# Mapping a nanobody interface on a viral methyltransferase domain

The most distinctive residue of this site is an aspartate, held in a loop beside a strand and bordered by basic neighbours. The protein that carries it is a methyltransferase from a viral metagenome, possibly a single domain of a longer chain. The binder is a nanobody of 112 residues. Structures and binding outcomes alike are computed, not measured, so experiments could show different effects.

Target sequence: MPVHRYIWWLPRPRKCKYPGGFPLHFEKKLLSLLRIAPGEVCQPFAGMCEYGLRIDVRREVKPDIIADAHHLPVKDNIFQLTLLDPPYSDDYSKELFGTGKVHPSQYNKEAVRITKPGGFVVLYHYYLPERIKDTKWYAIIALITRQYHRARIVSIFRKLKLIISLEQFLPGKKE

Starting nanobody: EVQLVESGGGLVQAGGSLRLSCVASGITVSTSRLAWYRQPPGNERDWVATIAYGRTFYADSVKGRFTVSRDNAKNTLYLQMNSLEPEDTATYYCWDKRNDIWGQGTLVTVSS

Backbone model:
Amino acid sequence: MPVHRYIWWLPRPRKCKYPGGFPLHFEKKLLSLLRIAPGEVCQPFAGMCEYGLRIDVRREVKPDIIADAHHLPVKDNIFQLTLLDPPYSDDYSKELFGTGKVHPSQYNKEAVRITKPGGFVVLYHYYLPERIKDTKWYAIIALITRQYHRARIVSIFRKLKLIISLEQFLPGKKE
Amino acid sequence: EVQLVESGGGLVQAGGSLRLSCVASGITVSTSRLAWYRQPPGNERDWVATIAYGRTFYADSVKGRFTVSRDNAKNTLYLQMNSLEPEDTATYYCWDKRNDIWGQGTLVTVSS
Repeated sequence: MPVHRYIWWLPRPRKCKYPGGFPLHFEKKLLSLLRIAPGEVCQPFAGMCEYGLRIDVRREVKPDIIADAHHLPVKDNIFQLTLLDPPYSDDYSKELFGTGKVHPSQYNKEAVRITKPGGFVVLYHYYLPERIKDTKWYAIIALITRQYHRARIVSIFRKLKLIISLEQFLPGKKE
Repeated sequence: EVQLVESGGGLVQAGGSLRLSCVASGITVSTSRLAWYRQPPGNERDWVATIAYGRTFYADSVKGRFTVSRDNAKNTLYLQMNSLEPEDTATYYCWDKRNDIWGQGTLVTVSS
């Protein structure tokens, strides 16, 4: 199975009152690449981002929903794309010392749960992650904003379609 | 100018129902991302429910009891509140995400 590979040059990060905003036009370019409408997108660590249903525990970033990414008030299999931009463990461990911790296995499980079969789970990070359970690799984007800055790794996973072996229900037998 | 005006609050006994209205001007309710919040006496505003992209979402405390709907012709957002409990006593606000505008609120008091 081929994993698509891209290098994107998206200059100057969008100005945002809250740190961690995406580079200019990132969301639009991602949705165009995957052919997904904004209404089919969920962002559980949304911050001040503009597209999709935005979820965050912090009211000050004005999310659509105030909720914890480890327990989303969203039914199974709703969105075609779930976009994760979680806090990084090095920076976040210093901030979390009086608050809750971020657990990638838990928020990844929630992201997969709310995503439609055949839909996408996208992780925006500095590191290349391991494959998320119940998904397969679809694409990797090296995202470059300008000289002297670290690239971001955008990891795109496709949620496995439900492939319960229907051979048990087929009328024919091996003969 | 964007304005939101809530109404429909009042005194109701536990187990009762109320429907709140939020009449909007300066925005189009059918294409807006809107939410209901409530502020219990002496407390901060709590998120109750959201309508966005044609979908509705609810806080766990109200799920199954409260329903958000809208009337596009009247440019009005509704909150149907059933099986009311004393803990639902609060001032209820509607909020427009795009403009960060709140209504003035409508008081709901649930007596035991």

Both chains are numbered sequentially, so nanobody positions do not follow an antibody scheme. The aspartate is the target's D64. Around it lie the basic residues R54, R59 and K62, the acidic E40 and E50, and a greasy patch built from L53, I65, V74 and F79. In the starting model, R33 in CDR1 and K97 in CDR3 both form salt bridges with D64, while T50 in CDR2 hydrogen-bonds to its backbone. F57, also in CDR2, covers the greasy patch. R55 pairs with E40, and W95 in CDR3 lies against K62.

Each mutant below is compared with the baseline, meaning the best design up to that point.

## 1. R33Y + Y53F

The first mutant changes two loops. In the baseline, the R33 side chain hydrogen-bonds to the backbone of E50 and G52 and forms a salt bridge with D64. Y53, in CDR2, rests on P38, G39 and G52. The binder with R33Y + Y53F is predicted to be a far weaker hit than the baseline, which stays as it was. The model places neither new side chain reliably. A likely factor is that tyrosine has no positive charge to offer D64, although the paired mutations cannot be separated here.

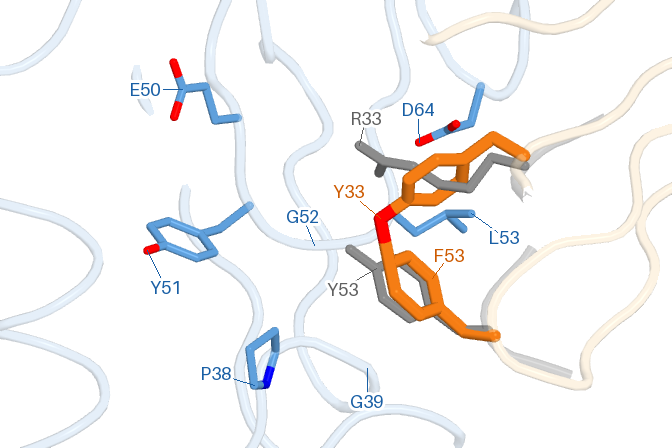
R33Y and Y53F, with the old side chains in gray, the new ones in orange and target residues including G39, G52 and D64 in blue. Only one of the repeated predictions is pictured each time, with dashes for its possible hydrogen bonds; a bond that most other predictions lack is treated as absent in the text.

## 2. T28D + Y53F

Y53F returns, now with T28D in CDR1. T28 has no lasting contact with the target, and Y53 makes the contacts described above. In the T28D + Y53F variant, recognition of the target is predicted to improve over the baseline, and both mutations are carried forward. D28 still touches nothing consistently, and F53 keeps G39 and G52 but not P38. These contacts do not explain the gain. The result does suggest that Y53F is tolerable, which makes R33Y the likelier source of the earlier loss.

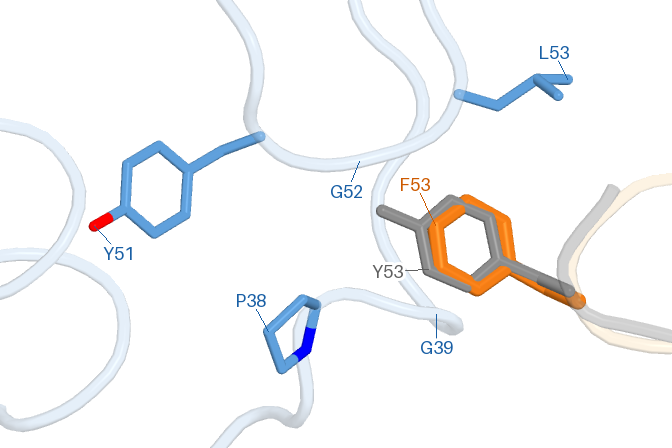
Y53F beside the target's P38, G39, G52 and L53.

## 3. R55Q

This mutant tests a single position in CDR2. The R55 side chain hydrogen-bonds to the backbone of G39 and I78, forms a salt bridge with E40 and packs against I78, despite lying close to the like-charged K116. With R55Q, predicted binding to the target gets worse, so R55 is retained. Q55 only grazes I78. The probable reason is charge: glutamine is polar but neutral, and cannot replace the salt bridge with E40.

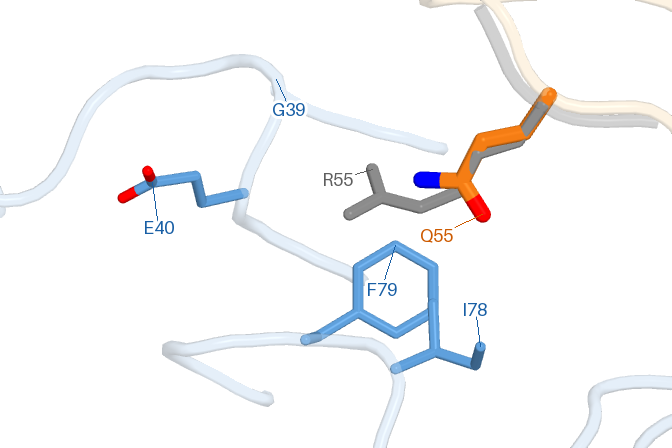
R55Q near the target's G39, E40, I78 and F79.

## 4. R55Y + K97Y

Here position 55 changes again, together with K97 in CDR3. R55 has the contacts just listed. K97 packs on D64 and forms a salt bridge with it, but also sits near the positively charged R54. Judged against the baseline, R55Y + K97Y is expected to confer greatly diminished binding, and neither mutation is kept. Y55 retains only its packing on I78, while Y97 hydrogen-bonds to R54 and packs on it. Elsewhere, R33 loses its hydrogen bond to the backbone of E50. The lost pairing with E40 may contribute, but this mutant alone does not show which mutation does the harm.

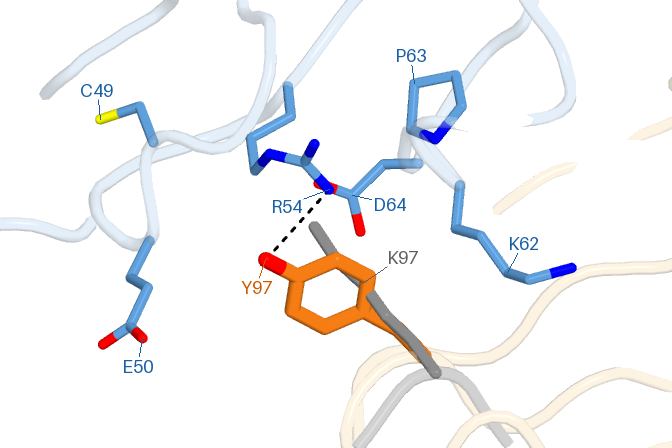
K97Y near the target's R54, K62, P63 and D64.

## 5. K97Y

The CDR3 mutation is now made alone, replacing the lysine that pairs with D64 and lies close to R54. When K97Y is introduced into the baseline, predicted binding to the target is improved, and Y97 is carried forward. The tyrosine hydrogen-bonds to R54 and packs on P63 and D64, although R33 again loses its bond to the backbone of E50. An aromatic side chain plausibly suits this spot because it adds contact surface without placing a second positive charge beside R54. The result also shifts suspicion for the previous loss towards R55Y.

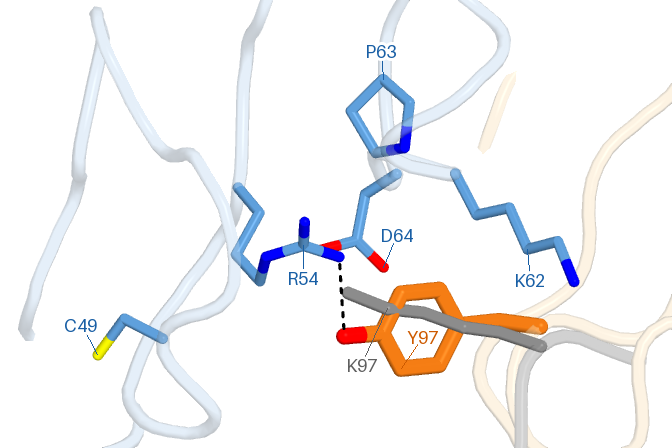
K97Y alone, near the target's R54, K62, P63 and D64.

## 6. F53Y + W95T

One mutation restores the original tyrosine at position 53, where F53 packs on G39, G52 and the target's L53. The other replaces W95, which packs on K62. The complex between the target and the F53Y + W95T variant is predicted to bind more tightly than the baseline, and both mutations are carried forward. Y53 keeps G39 and G52, while T95 makes no lasting contact.

The surroundings shift as well. R33 now packs on D64, and D46 in the framework forms a salt bridge with R59. Y97 exchanges its hydrogen bond to R54 for one to the backbone of R59 and no longer packs on D64. R55 loses its bond to the backbone of I78. The gain may reflect this rearrangement more than the new side chains, and it cannot be assigned to either mutation.

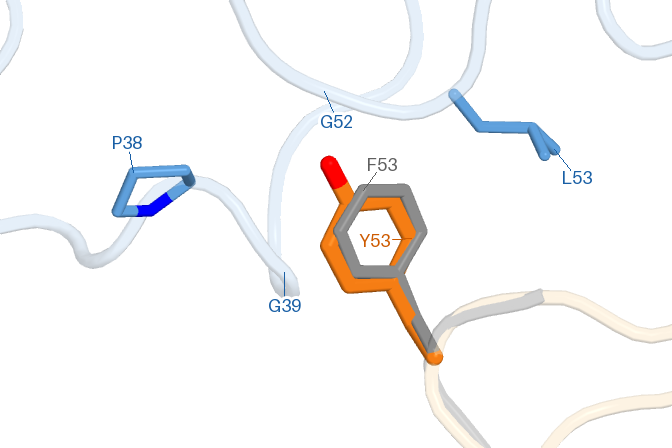
F53Y near the target's P38, G39, G52 and L53.

## 7. Y97Q

Position 97 is tested alone once more. In the current baseline, Y97 hydrogen-bonds to the backbone of R59 and packs on K62, P63 and I66. The binder with Y97Q is predicted to be a far weaker hit than the baseline, which is unchanged. Q97 still packs on K62 and hydrogen-bonds to the backbone of P63. A polar side chain that can hydrogen-bond is therefore not enough here, probably because glutamine lacks the broad aromatic face of tyrosine.

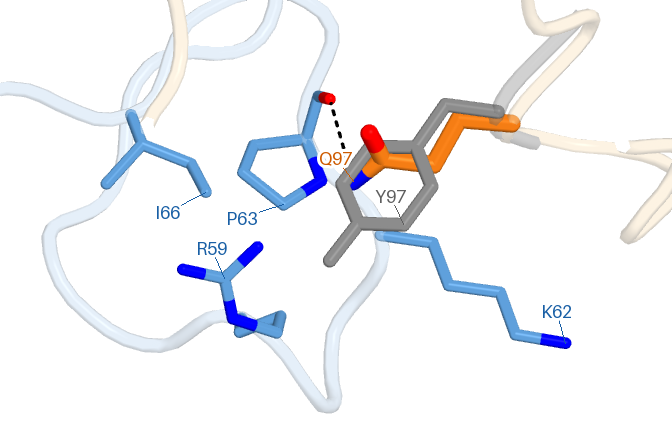
Y97Q near the target's R59, K62, P63 and I66.

## 8. R33V + Y97G

This mutant changes two central contacts: R33, bonded to the backbone of G52 and paired with D64, and Y97, with the contacts given above. In the R33V + Y97G variant, recognition of the target is predicted to be far poorer than in the baseline, which stands. V33 still packs on D64, but G97 only skims K62. R98 in CDR3 gains a salt bridge with D64 and a hydrogen bond to the backbone of G52, and R55 regains its bond to the backbone of I78, while D46 loses R59. The new R98 contacts apparently do not make up for two side chains cut down in size and stripped of their polar groups.

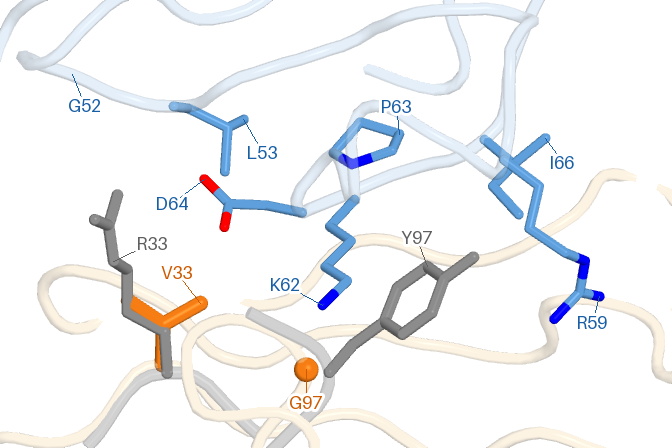
R33V and Y97G near the target's G52, R59, K62, D64 and I66.

## 9. T50Y + Y58Q

Both mutations lie in CDR2. The T50 side chain hydrogen-bonds to the backbone of D64 and packs on D64 and I65, whereas Y58 has only a marginal contact with P73. With T50Y + Y58Q, predicted binding to the target gets much worse, and the baseline is kept. Neither new side chain settles into a trustworthy position. Tyrosine is far bulkier than threonine, so crowding at position 50 is a reasonable suspicion, though Y58Q is not excluded.

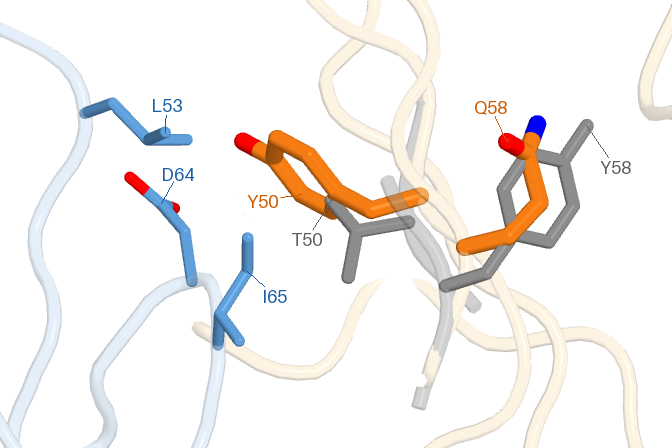
T50Y and Y58Q near the target's L53, D64 and I65.

## 10. R33Q + R98K

R33 again supplies the salt bridge to D64, while R98 lies near the like-charged R54. Judged against the baseline, R33Q + R98K is expected to confer greatly diminished binding, and neither mutation is kept. Q33 has only a slight contact with D64. K98 forms its own salt bridge with D64 but stays close to R54. W47 gains packing on I66 and Y53 on the target's L53, yet E44 and D46 lose their salt bridges with R59, and R45 loses its backbone hydrogen bond to the same residue. Neutral glutamine cannot supply the charge of R33, which may account for part of the loss.

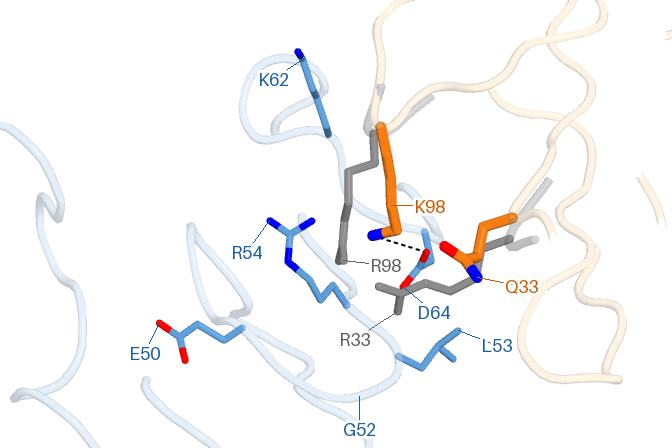
R33Q and R98K near the target's E50, G52, R54, K62 and D64.

## 11. A52N + Y97I

A52, in CDR2, lightly touches the target's L53, and Y97 is the aromatic contact already described. When A52N + Y97I is introduced into the baseline, predicted binding to the target is severely weakened, so the baseline remains. N52 packs on L53 and hydrogen-bonds to D64, while I97 retains only K62. R33 loses both its packing on D64 and its salt bridge. R55 and R98 gain hydrogen bonds to the target's backbone, without a net benefit. Isoleucine is greasy but has neither a ring nor a hydroxyl, which fits the reduced contacts at position 97.

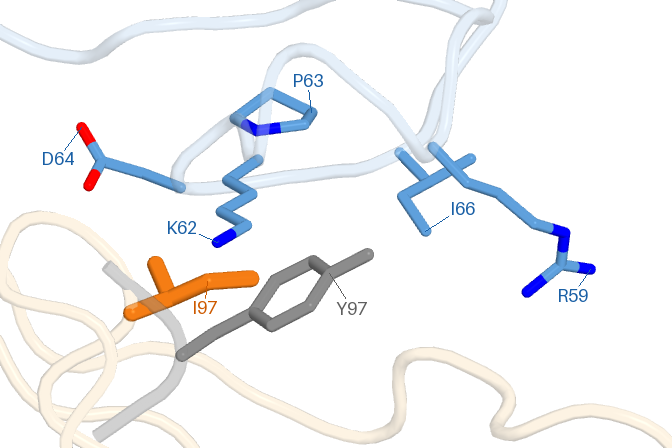
Y97I near the target's R59, K62, P63, D64 and I66.

## 12. F57I

F57 fills the greasy patch formed by L53, I65, V74 and F79. The complex between the target and the F57I variant is predicted to bind far less tightly than the baseline, which keeps its phenylalanine. The model gives I57 no dependable placement. Since isoleucine is also hydrophobic, greasiness alone does not seem sufficient; the size and aromaticity of phenylalanine probably matter.

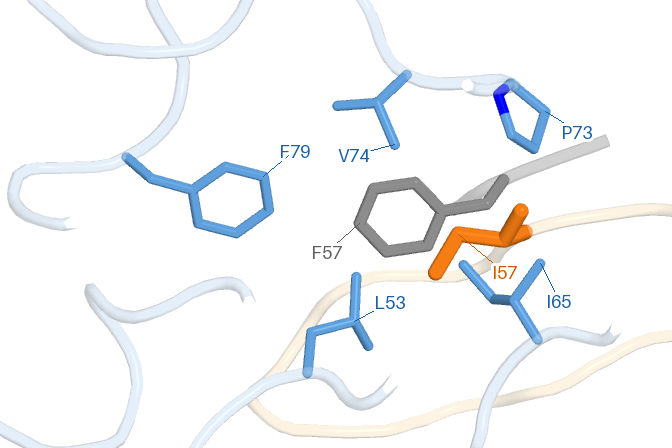
F57I near the target's L53, I65, P73, V74 and F79.

## 13. R33Y + F57Y

This mutant combines a change at the D64 contact with one at the greasy patch, replacing both R33 and F57 with tyrosine. The binder with R33Y + F57Y is predicted to be a far weaker hit than the baseline, which is retained. Neither tyrosine is placed with confidence. Y57 keeps an aromatic ring but brings a polar hydroxyl towards a hydrophobic surface, a plausible handicap that cannot be separated from the loss of charge at position 33.

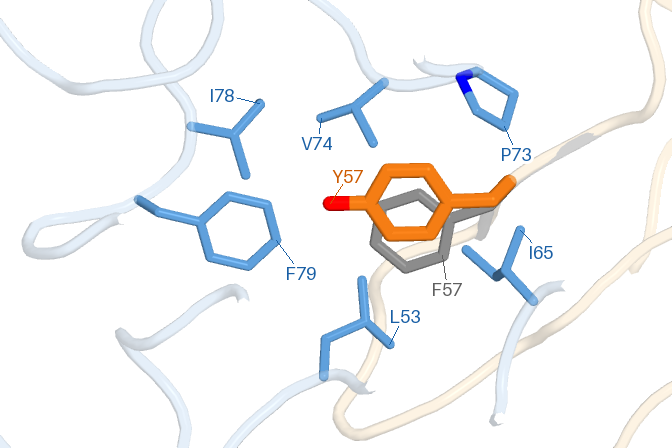
F57Y near the target's L53, I65, V74, I78 and F79.

## 14. F57L + Y58F

F57 is replaced again, this time along with Y58 and its faint contact with P73. In the F57L + Y58F variant, recognition of the target is predicted to be far poorer than in the baseline, which does not change. Neither new side chain has a reliable position. Leucine, like isoleucine, is hydrophobic but smaller than phenylalanine and not aromatic, so it may fill the patch poorly.

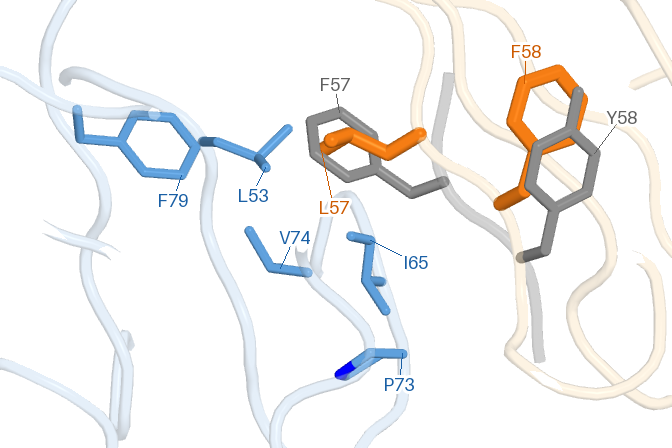
F57L and Y58F near the target's L53, I65, P73, V74 and F79.

## 15. R33H + R98Q

R33 bonds to the backbone of G52 and pairs with D64; R98 sits near R54. With R33H + R98Q, predicted binding to the target gets much worse, and both arginines stay. H33 still hydrogen-bonds to D64 and packs on it, while Q98 brushes R54, K62 and D64. Y97 loses its packing on I66. Histidine is shorter than arginine and mostly uncharged at neutral pH, so it is probably a weaker partner for D64.

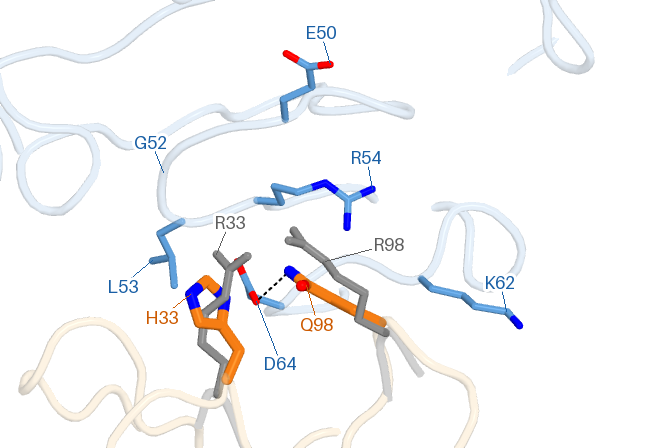
R33H and R98Q near the target's G52, R54, K62 and D64.

## 16. Y97M + R98E

The last mutant alters neighbouring CDR3 positions: Y97, with its contacts to R59, K62, P63 and I66, and R98 beside R54. Judged against the baseline, Y97M + R98E is expected to confer greatly diminished binding, and neither mutation is adopted. M97 packs only on D64, and E98 finds no stable partner, even with R54 nearby. W47 gains packing on I66, but R33 loses its bond to the backbone of G52. Methionine is hydrophobic without being aromatic, which may explain why it does not reproduce the contacts of Y97.

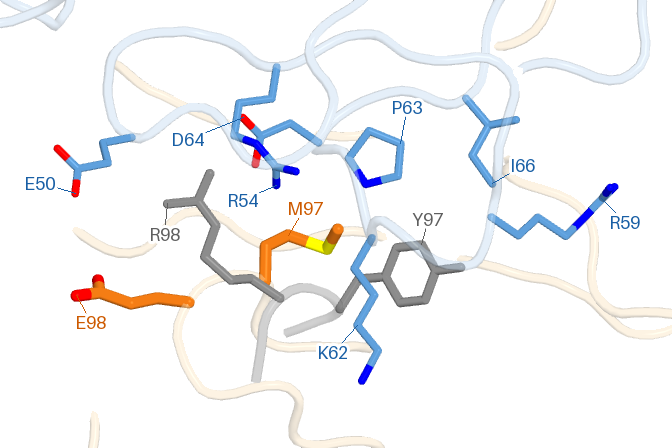
Y97M and R98E near the target's R54, R59, K62, P63 and D64.

## The final design

The best design overall is the baseline established by F53Y + W95T. It differs from the starting nanobody by T28D, W95T and K97Y, with position 53 back to tyrosine, and is predicted to bind far better than the start.

Final nanobody: EVQLVESGGGLVQAGGSLRLSCVASGIDVSTSRLAWYRQPPGNERDWVATIAYGRTFYADSVKGRFTVSRDNAKNTLYLQMNSLEPEDTATYYCTDYRNDIWGQGTLVTVSS

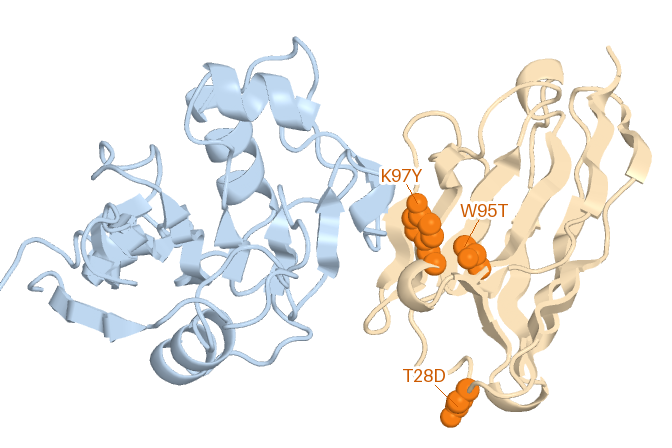
The whole final complex, with the target in pale blue, the binder in pale orange and the side chains that differ from the start as orange spheres.

## What this target wants from a binder

The predictions favor a positively charged arginine at position 33, facing D64. Tyrosine, valine, glutamine and histidine all accompany large losses there, although always alongside a second mutation. Position 97 favors tyrosine: it improves on lysine, and glutamine alone is much worse. Glycine, isoleucine and methionine also fare badly, but in pairs.

At position 57, the greasy patch favors phenylalanine. Isoleucine alone is costly, and leucine and tyrosine fail in combination. Position 55 favors arginine, which can pair with E40; neutral glutamine is worse by itself. Position 50 probably needs to stay small, though only one paired mutant tests this.

Other positions teach less. Phenylalanine and tyrosine both appear acceptable at 53, while the separate effects of T28D, W95T and the changes at 98 remain unresolved. In the final model, E44 and D46 also pair with R59, making the framework part of the interface. The mutations to avoid are those that remove the charge facing D64 or E40, or the aromatic rings at 57 and 97. New contacts elsewhere do not rescue such losses in these predictions.